Reading a Mixed Surface: Substitutions in a Nanobody Facing a YybH Family Protein

The target is a YybH family protein from Ancylobacter, and the chain shown may be only one domain of it. The site poses a mixed chemical problem. Greasy residues (Leu60, Leu61, Leu81, Val120) lie among aromatic and polar ones (Tyr78, Tyr82, Asn112, Ser122), three histidines (His77, His114, His146) and a few charges (Glu63, Asp116, Arg123). A binder must bury the first group without leaving the others unsatisfied. The structures and binding effects described here are all model predictions, not experimental findings.

Target sequence: MASVFRAGESCAINKHRRGSHMSLLSVTNDVETRWNAAASPWDAAALADIYNDDALFFGLLPEFFVGRRAIEAYFSHYVGLYSGVSLSLVDQEIREISPTIVAAQGFGEIRNTHCDGLVVSSRVRTSLVMTRSAKGWGISLHHFSHIPASFPKRALPAEA

The binder is a nanobody, which meets the target mainly through its three CDR loops. Residues are numbered sequentially along each chain, not by an antibody scheme.

Starting binder, the first reference: QVQLQESGGGLVQAGGSLRLSCAASGSTSRIIFIGWYRQAPGKLRELVAAIINGVGKGYADSVKGRFTISRDNAKNTVYLQMNSLKAEDTAVYYCNAKVSEGGRLQQYWGQGTQVTVSS

Folding the sequences together gives this model.
Amino acid sequence: MASVFRAGESCAINKHRRGSHMSLLSVTNDVETRWNAAASPWDAAALADIYNDDALFFGLLPEFFVGRRAIEAYFSHYVGLYSGVSLSLVDQEIREISPTIVAAQGFGEIRNTHCDGLVVSSRVRTSLVMTRSAKGWGISLHHFSHIPASFPKRALPAEA
Amino acid sequence: QVQLQESGGGLVQAGGSLRLSCAASGSTSRIIFIGWYRQAPGKLRELVAAIINGVGKGYADSVKGRFTISRDNAKNTVYLQMNSLKAEDTAVYYCNAKVSEGGRLQQYWGQGTQVTVSS
Repeated sequence: MASVFRAGESCAINKHRRGSHMSLLSVTNDVETRWNAAASPWDAAALADIYNDDALFFGLLPEFFVGRRAIEAYFSHYVGLYSGVSLSLVDQEIREISPTIVAAQGFGEIRNTHCDGLVVSSRVRTSLVMTRSAKGWGISLHHFSHIPASFPKRALPAEA
Repeated sequence: QVQLQESGGGLVQAGGSLRLSCAASGSTSRIIFIGWYRQAPGKLRELVAAIINGVGKGYADSVKGRFTISRDNAKNTVYLQMNSLKAEDTAVYYCNAKVSEGGRLQQYWGQGTQVTVSS
């Protein structure tokens, strides 16, 4: 028993460690940290720089945004509204697709500090694909969506 | 372009309840903020409750636990349920929407509805 701890002192021996999970977690943590730094104070250009040039984006406006320039336009809608915004990625399932592609899906807790003094917290569904380039990890796909209040009803066409 | 029509104000006794409605029309899918402000005579306008991005709800400390903001997307209507009303809640209540238009944020106001709480 006592020899196991001395033999296990090297992390290289423990094959069941989540070494790749710690690596994957650092990818999502890096992106989350950069996003939050750019959002407090709200900086649309800095936020867009986290996204790769050809990134795909669904925010909480109805449009589909394609490319970094369109994503900057999305974030520009919020200029002057918030004194700060934070996003916390919670309950994330993270997958290494390849050494340069990481996917994460789970929830985002968004805290908006409104310039008029309210703090608003909300929870959304999130999906991210992050890809590594010479510049580091960037977001290639980011989807925010509402959590449904209820499932659709059988008489949905009558609501149109 | 968004138009806001408020209703539901009136006179109510302290401890009573009132529900304000704000019916929105026009480009309502582009609303990123909708909420209620109030202004009593001689006081600054105060943000009371809001819905942000259609999902997040926030309240001023003075109304937490007493006021509830809600939305009916099918009717494009936002409600402010005001319970346990106090004399200090007496004010003109304004609906406000902040809307994404042409790559910028545009603000719209209703005409206001008076709430008077008698003791």

Each mutant is built on the current reference and replaces it only if predicted to bind better.

1. Against the target, the N53D, V55T mutant is predicted to perform on par with the reference, which stays in place. Both positions are in CDR2. In the reference, Asn53 packs against the target's Leu60 and hydrogen-bonds to Tyr78, while Val55 lies against Ser122 and His146. Asp53 keeps these contacts and adds a hydrogen bond to Tyr82, whereas Thr55 keeps only His146. A gain at one position may offset a loss at the other, though the pair cannot show this.

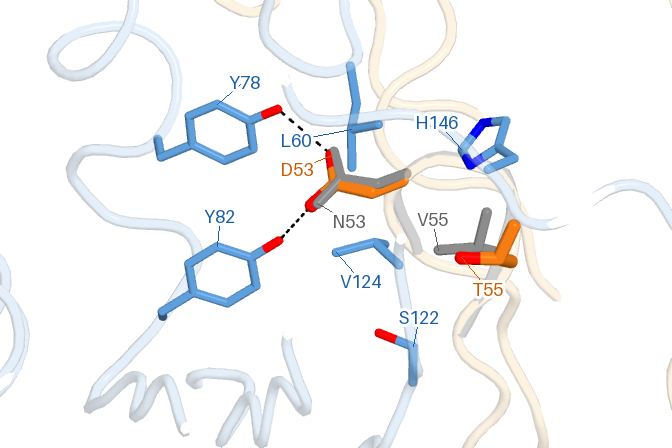
N53D and V55T in CDR2, with the old side chains in gray, the new ones in orange and target residues Leu60, Tyr78, Tyr82, Ser122, Val124 and His146 in blue. Here and below, any dashes link polar atoms that lie close in one sampled model; the text counts only contacts that most of the models share.

2. There is reason to expect that I52V makes binding neither stronger nor weaker, so the reference is kept. Ile52, in CDR2, packs on the target's Tyr82 and Val120. Val52 still covers Val120 but no longer reaches Tyr82. The likely reason for so small an effect is that valine is only slightly smaller and just as greasy.

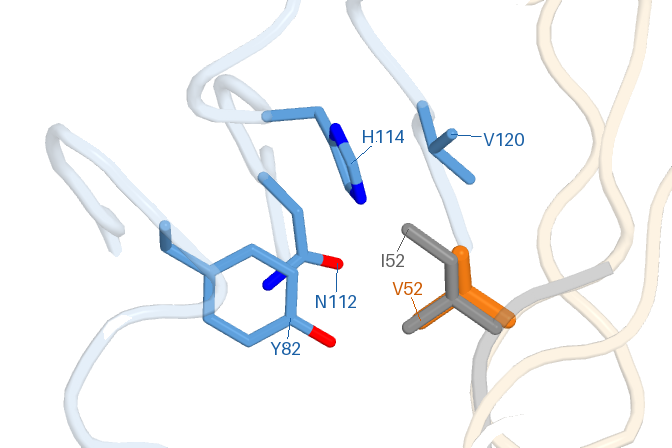
I52V in CDR2, near target residues Tyr82, Asn112, His114 and Val120.

3. Once I52T and S100K are made together, the binder is predicted to grip the target more loosely than the reference does, and the reference stands. Ile52 packs on Tyr82 and Val120. Ser100, in CDR3, touches Leu61 and His77 and hydrogen-bonds to His77. The model gives no trustworthy placement for the mutant, so its new contacts cannot be read. Threonine's polarity may suit the greasy spot at Val120 poorly, but the lysine could equally be at fault.

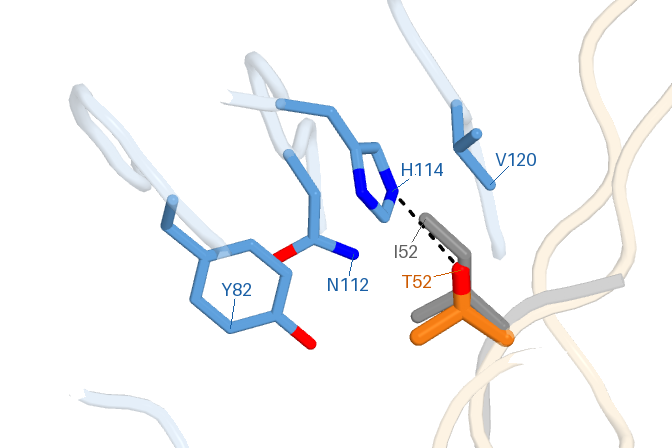
I52T in CDR2, near target residues Tyr82, Asn112, His114 and Val120.

4. Change: I32R, S100I. Predicted effect on the binder's hold on the target: far looser, so the reference is unchanged. Ile32, in CDR1, packs on the target's Leu61 and Tyr78, and Ser100 makes the His77 contacts already described. Again the modelled pose is too uncertain to interpret. One plausible cause is the charge that arginine brings to a place where isoleucine was buried against greasy and aromatic neighbors, but the substitutions were not separated.

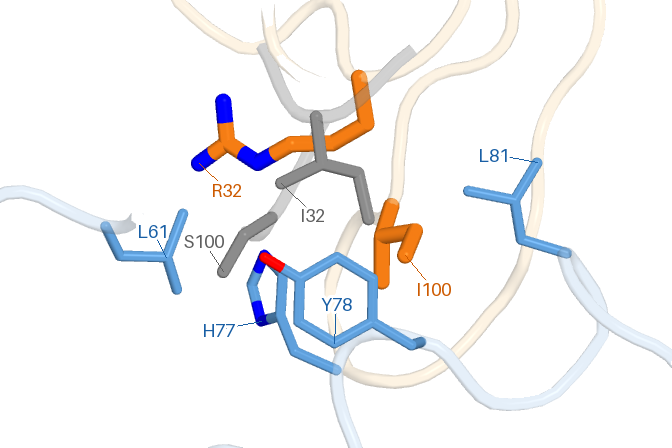
I32R in CDR1 and S100I in CDR3, near target residues Leu61, His77, Tyr78 and Leu81.

5. In the model, G58N with G103R renders the binder far less sticky toward the target, and the reference remains. Gly58, in CDR2, lies lightly against Leu118, Val119 and Val120; Gly103, in CDR3, just meets His77. No reliable pose shows where the new side chains go. Both replace the smallest residue with a bulkier one close to the target, so crowding is a reasonable suspicion at either position.

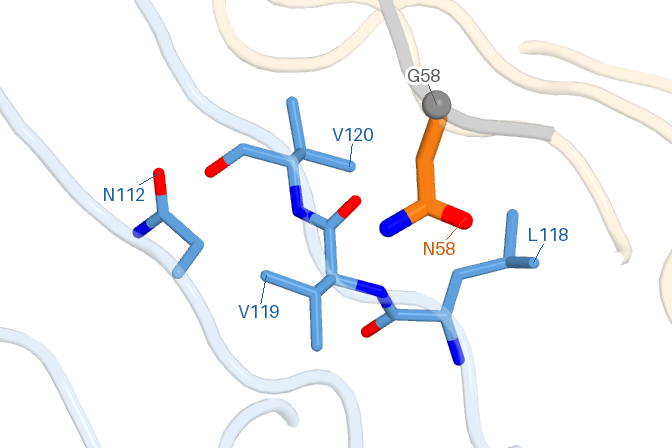
G58N in CDR2, laid onto the earlier design's pose, near target residues Asn112, Leu118, Val119 and Val120.

6. Against the target, the F33E mutant is predicted to perform better than the reference, and it becomes the new reference. Phe33, in CDR1, packs on the target's His114. Glu33 keeps that contact and adds hydrogen bonds to both His114 and Tyr82. Nearby, Leu47 of the framework now packs on His114 and the backbone of Gly103 hydrogen-bonds to His77, while Tyr37 loses its hydrogen bond to Asp116. The probable benefit is that an acidic side chain can satisfy polar groups that phenylalanine can only cover.

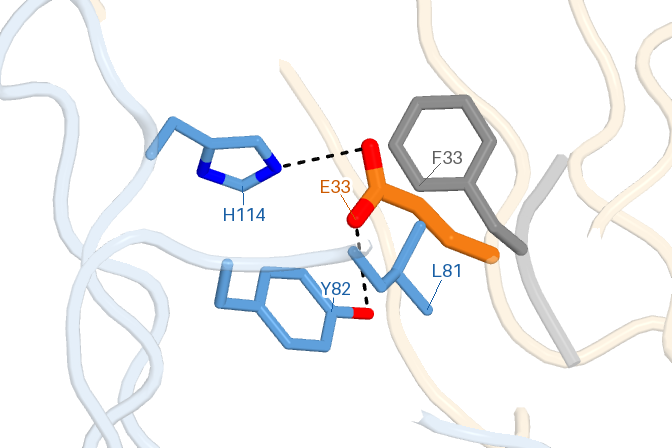
F33E in CDR1, near target residues Leu81, Tyr82 and His114.

7. There is reason to expect that G56R makes binding to the target weaker, so the F33E reference stays. Gly56, in CDR2, only grazes Val120, Ser121 and Ser122. Arg56 gains a good deal on paper: hydrogen bonds to Asn112, Ser122 and the backbone of Ile110, plus packing on Ile110 and Ser122. Elsewhere, the backbone of Asn53 loses its hydrogen bond to His146, and Ser100 comes away from Leu61. These losses may count against it, but the contacts do not clearly explain the result.

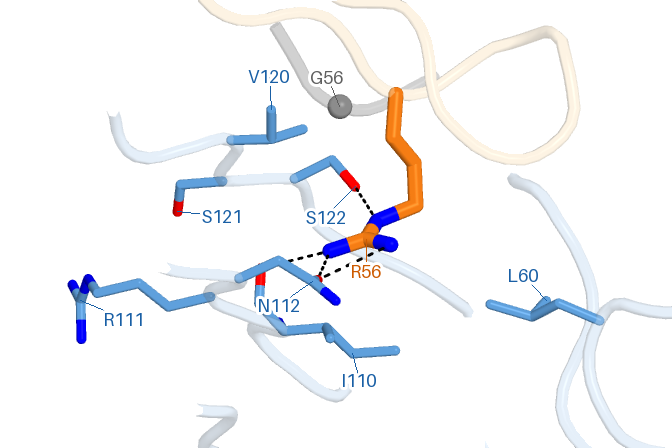
G56R in CDR2, near target residues Leu60, Ile110, Arg111, Asn112, Val120, Ser121 and Ser122.

8. Once I32V and E33V are made, the binder is predicted to grip the target more loosely than the reference does, and the reference is retained. Val32 still packs on Tyr78, as Ile32 does. Val33, by contrast, has none of Glu33's contacts with Tyr82 and His114 and makes only slight contact with Leu81. The lost hydrogen bonds are the likelier cause, since valine cannot form them through its side chain, although the two changes were made together.

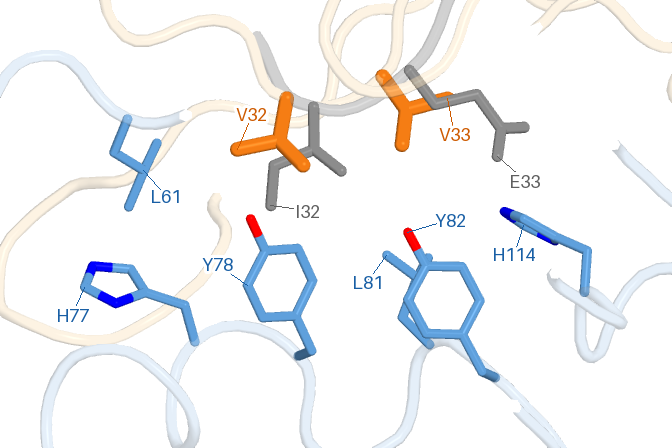
I32V and E33V in CDR1, near target residues Leu61, His77, Tyr78, Leu81, Tyr82 and His114.

9. Change: K98S, S100L. Predicted effect on the binder's hold on the target: neither tighter nor looser, so the reference does not move. Lys98, in CDR3, packs on Leu81, which Ser98 hardly meets. Leu100 still packs on Leu61 and His77 but gives up the hydrogen bond to His77, and the Asn53 backbone also loses its bond to His146. Leucine's extra greasy surface beside Leu61 may compensate for some of this.

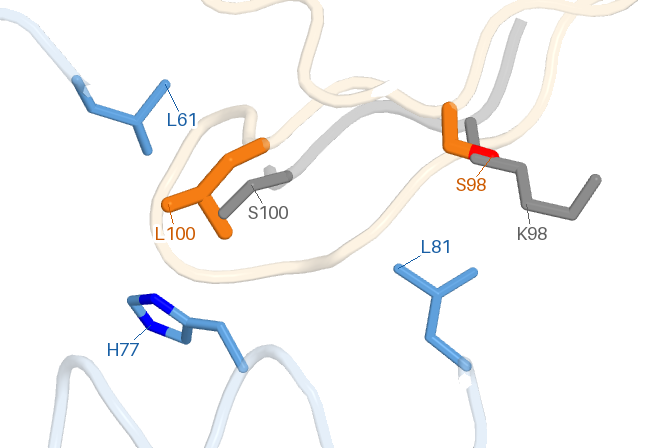
S100L and K98S in CDR3, near target residues Leu61, His77 and Leu81.

10. In the model, G56S with G58R renders the binder far less sticky toward the target, leaving the reference as it was. Both glycines lie lightly against the strand running from Leu118 to Ser122. Arg58 forms a hydrogen bond to His146, while Ser56 finds no lasting partner. The whole binder also settles in a different pose, so a single new bond says little. Arginine's bulk at position 58 may be what displaces it.

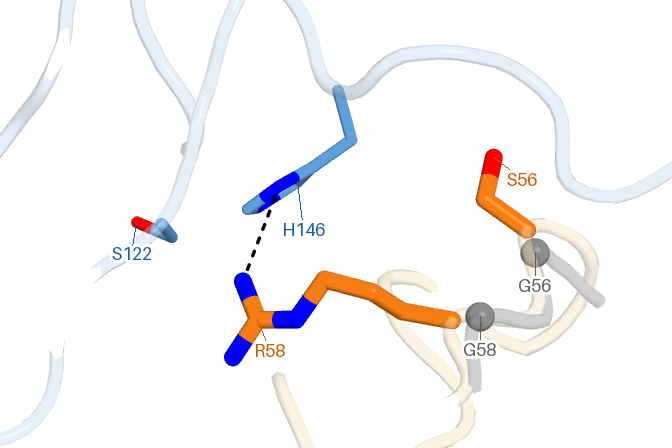
G58R and G56S in CDR2, with the old binder laid onto the new pose, near target residues Ser122 and His146.

11. Against the target, the Y59R mutant is predicted to perform worse than the reference, which is kept. Tyr59, at the end of CDR2, makes slight contact with Leu118 and Val119. Arg59 instead lies against the target's Arg123, and the binder shifts to another pose. Two positive charges side by side should repel, which may be part of the cost.

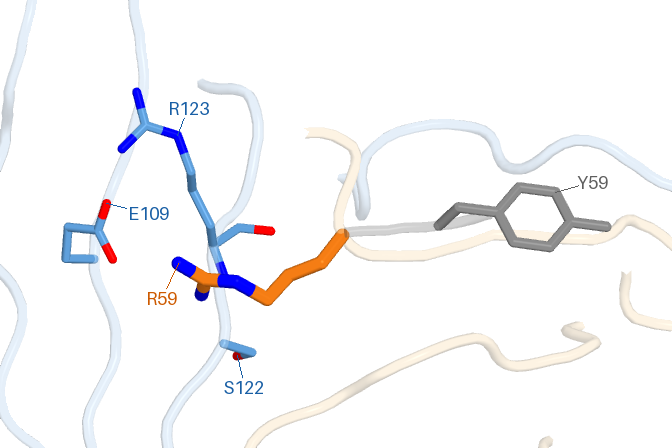
Y59R in CDR2, with the old binder laid onto the new pose, near target residues Glu109, Ser122 and Arg123.

12. There is reason to expect that G56Y with K57T makes binding to the target stronger, and this mutant becomes the new reference. Tyr56 packs on Ser121 and Ser122 and hydrogen-bonds to the backbone of Arg123. Thr57 lightly touches Val119 and Val120, losing the backbone-to-backbone hydrogen bond that Lys57 made with Ser121. Asn53 now packs on His146 and bonds to it through its side chain rather than its backbone, while Gly103 loses its bond to His77. The broad aromatic ring at 56 probably helps, but the share due to Thr57 is unknown.

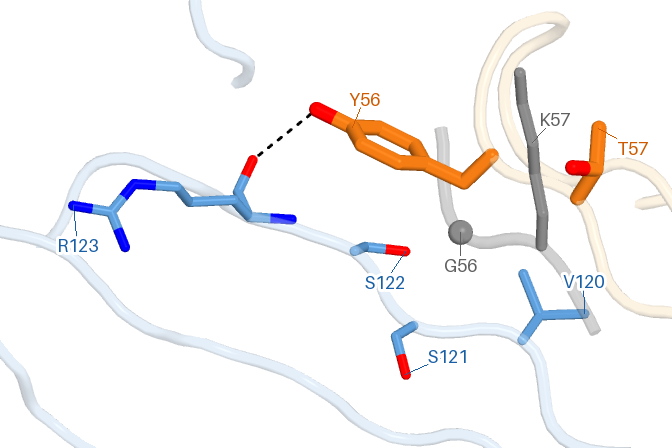
G56Y and K57T in CDR2, near target residues Val120, Ser121, Ser122 and Arg123.

13. Once I52L and N53F are made, the binder is predicted to grip the target more tightly than the reference does, so the pair is carried forward. Leu52 keeps Val120 but leaves Asn112. Phe53 exchanges Asn53's hydrogen bond to His146 for packing across Leu60, Tyr78 and His146, and Tyr56 now bonds to His146. Some contacts disappear, including Glu33's packing on His114. A large aromatic side chain seems well matched to the neighbors of position 53, though the pair does not isolate it.

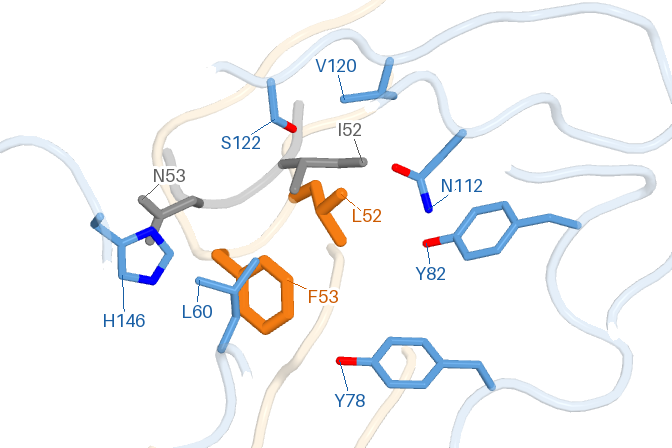
I52L and N53F in CDR2, near target residues Leu60, Tyr78, Tyr82, Asn112, Val120, Ser122 and His146.

14. Change: F53V. Predicted effect on the binder's hold on the target: looser, so Phe53 stays in the reference. Val53 merely brushes Leu60 and His146 and misses Tyr78 altogether. As the only substitution, it points to size and aromaticity at this position: valine is greasy too, but probably too small to fill the space.

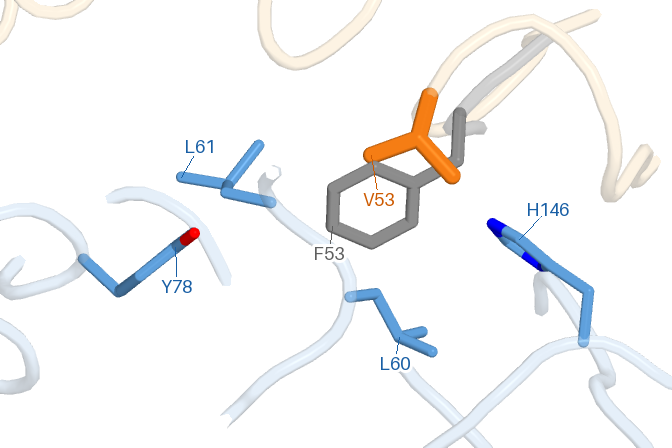
F53V in CDR2, near target residues Leu60, Leu61, Tyr78 and His146.

15. In the model, Y56F with L105P renders the binder no more or less sticky toward the target, and the reference holds. Phe56 loses Tyr56's hydrogen bond to His146 but still packs on Ser122 and His146, and adds Val124. Pro105, in CDR3, keeps Leu105's contact with Leu81 and gains His77. The retained aromatic packing may make up for the missing hydroxyl group.

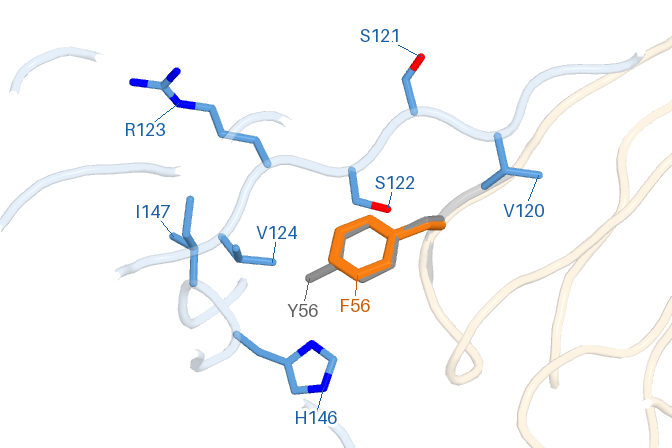
Y56F in CDR2, near target residues Val120, Ser121, Ser122, Arg123, Val124, His146 and Ile147.

16. Against the target, the Y56H, L105N mutant is predicted to perform better than the reference and replaces it. His56 packs only on Ser122, giving up His146. Asn105 still packs on Leu81 and now hydrogen-bonds to the backbone of His77 and Val79, while the backbone of Arg104 also bonds to His77. Since contacts shrink at 56 and grow around 105, the asparagine's polar side chain is the more likely source of the gain, but neither change was tested alone.

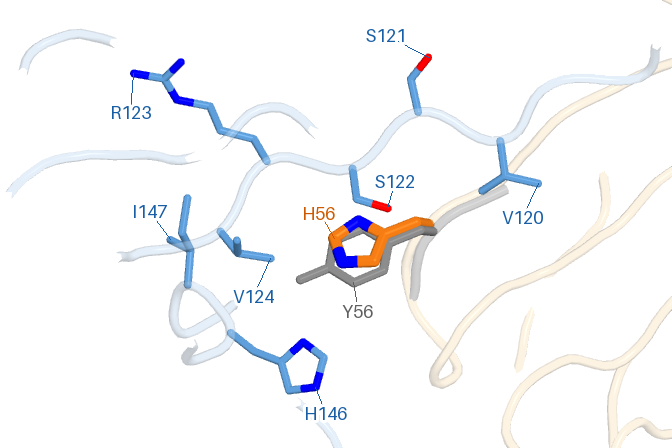
Y56H in CDR2, near target residues Val120, Ser121, Ser122, Arg123, Val124, His146 and Ile147.

17. There is reason to expect that L52P with Q107I makes binding to the target far weaker, so the reference is not replaced. Pro52 still packs on Val120, and His56 and Lys98 even gain contacts with Arg123 and Tyr82. Phe53, however, loses Tyr78, and Ile107 has no stable partner where Gln107 lightly met Leu81. Proline's rigid backbone may disturb the CDR2 loop, though the listed contacts alone do not account for so large a drop.

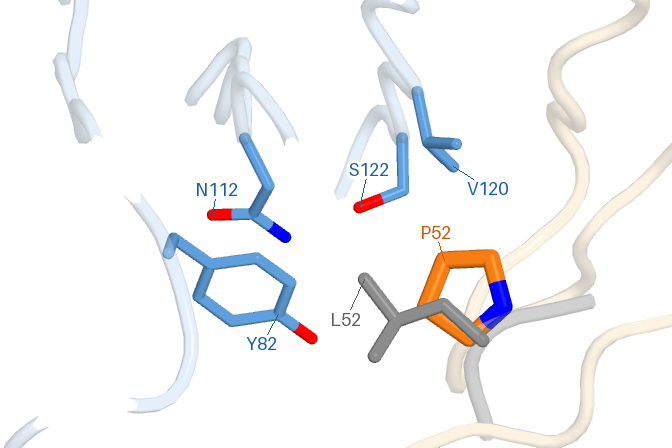
L52P in CDR2, near target residues Tyr82, Asn112, Val120 and Ser122.

The best design overall is therefore the mutant carrying Y56H and L105N, which holds F33E, I52L, N53F, G56H, K57T and L105N relative to the starting binder. It is predicted to bind far better than that start.

Final binder: QVQLQESGGGLVQAGGSLRLSCAASGSTSRIIEIGWYRQAPGKLRELVAAILFGVHTGYADSVKGRFTISRDNAKNTVYLQMNSLKAEDTAVYYCNAKVSEGGRNQQYWGQGTQVTVSS

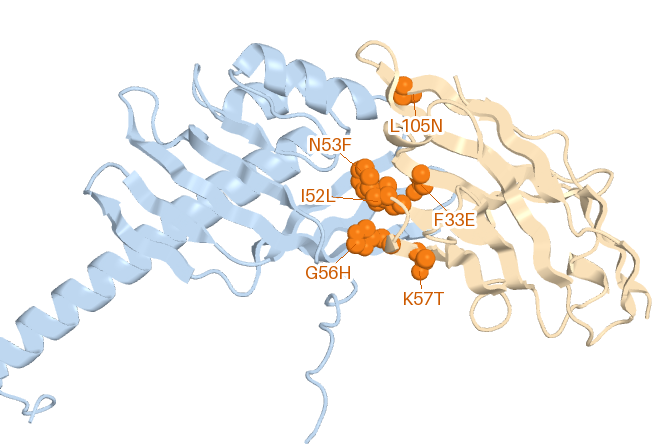
The whole final complex, with the target in pale blue, the binder in pale orange and the side chains that differ from the start as orange spheres.

What does this target want from a binder? The predictions favor an acidic side chain at position 33, where glutamate can hydrogen-bond to Tyr82 and His114. They favor a large aromatic at 53, set among Leu60, Tyr78 and His146, where valine falls short. Position 52 appears to want a greasy, flexible residue against Val120: isoleucine, valine and leucine all serve, while threonine and proline appear only in weaker pairs. At 105, asparagine looks promising for its reach to the backbone of His77 and Val79, and at 56 an aromatic ring or histidine appears in every favorable or neutral mutant; both lessons rest on paired changes. Ile32 against Tyr78 and Ser100 beside His77 remain in the final interface, as does the salt bridge from Arg30 to Glu63. The predictions advise against arginine at 56 and 59, and, less certainly, against arginine at 32 and any bulk at Gly58. The broader lesson is that an added contact is not always a gain: the new side chain must suit its neighbors and leave the rest of the interface in place.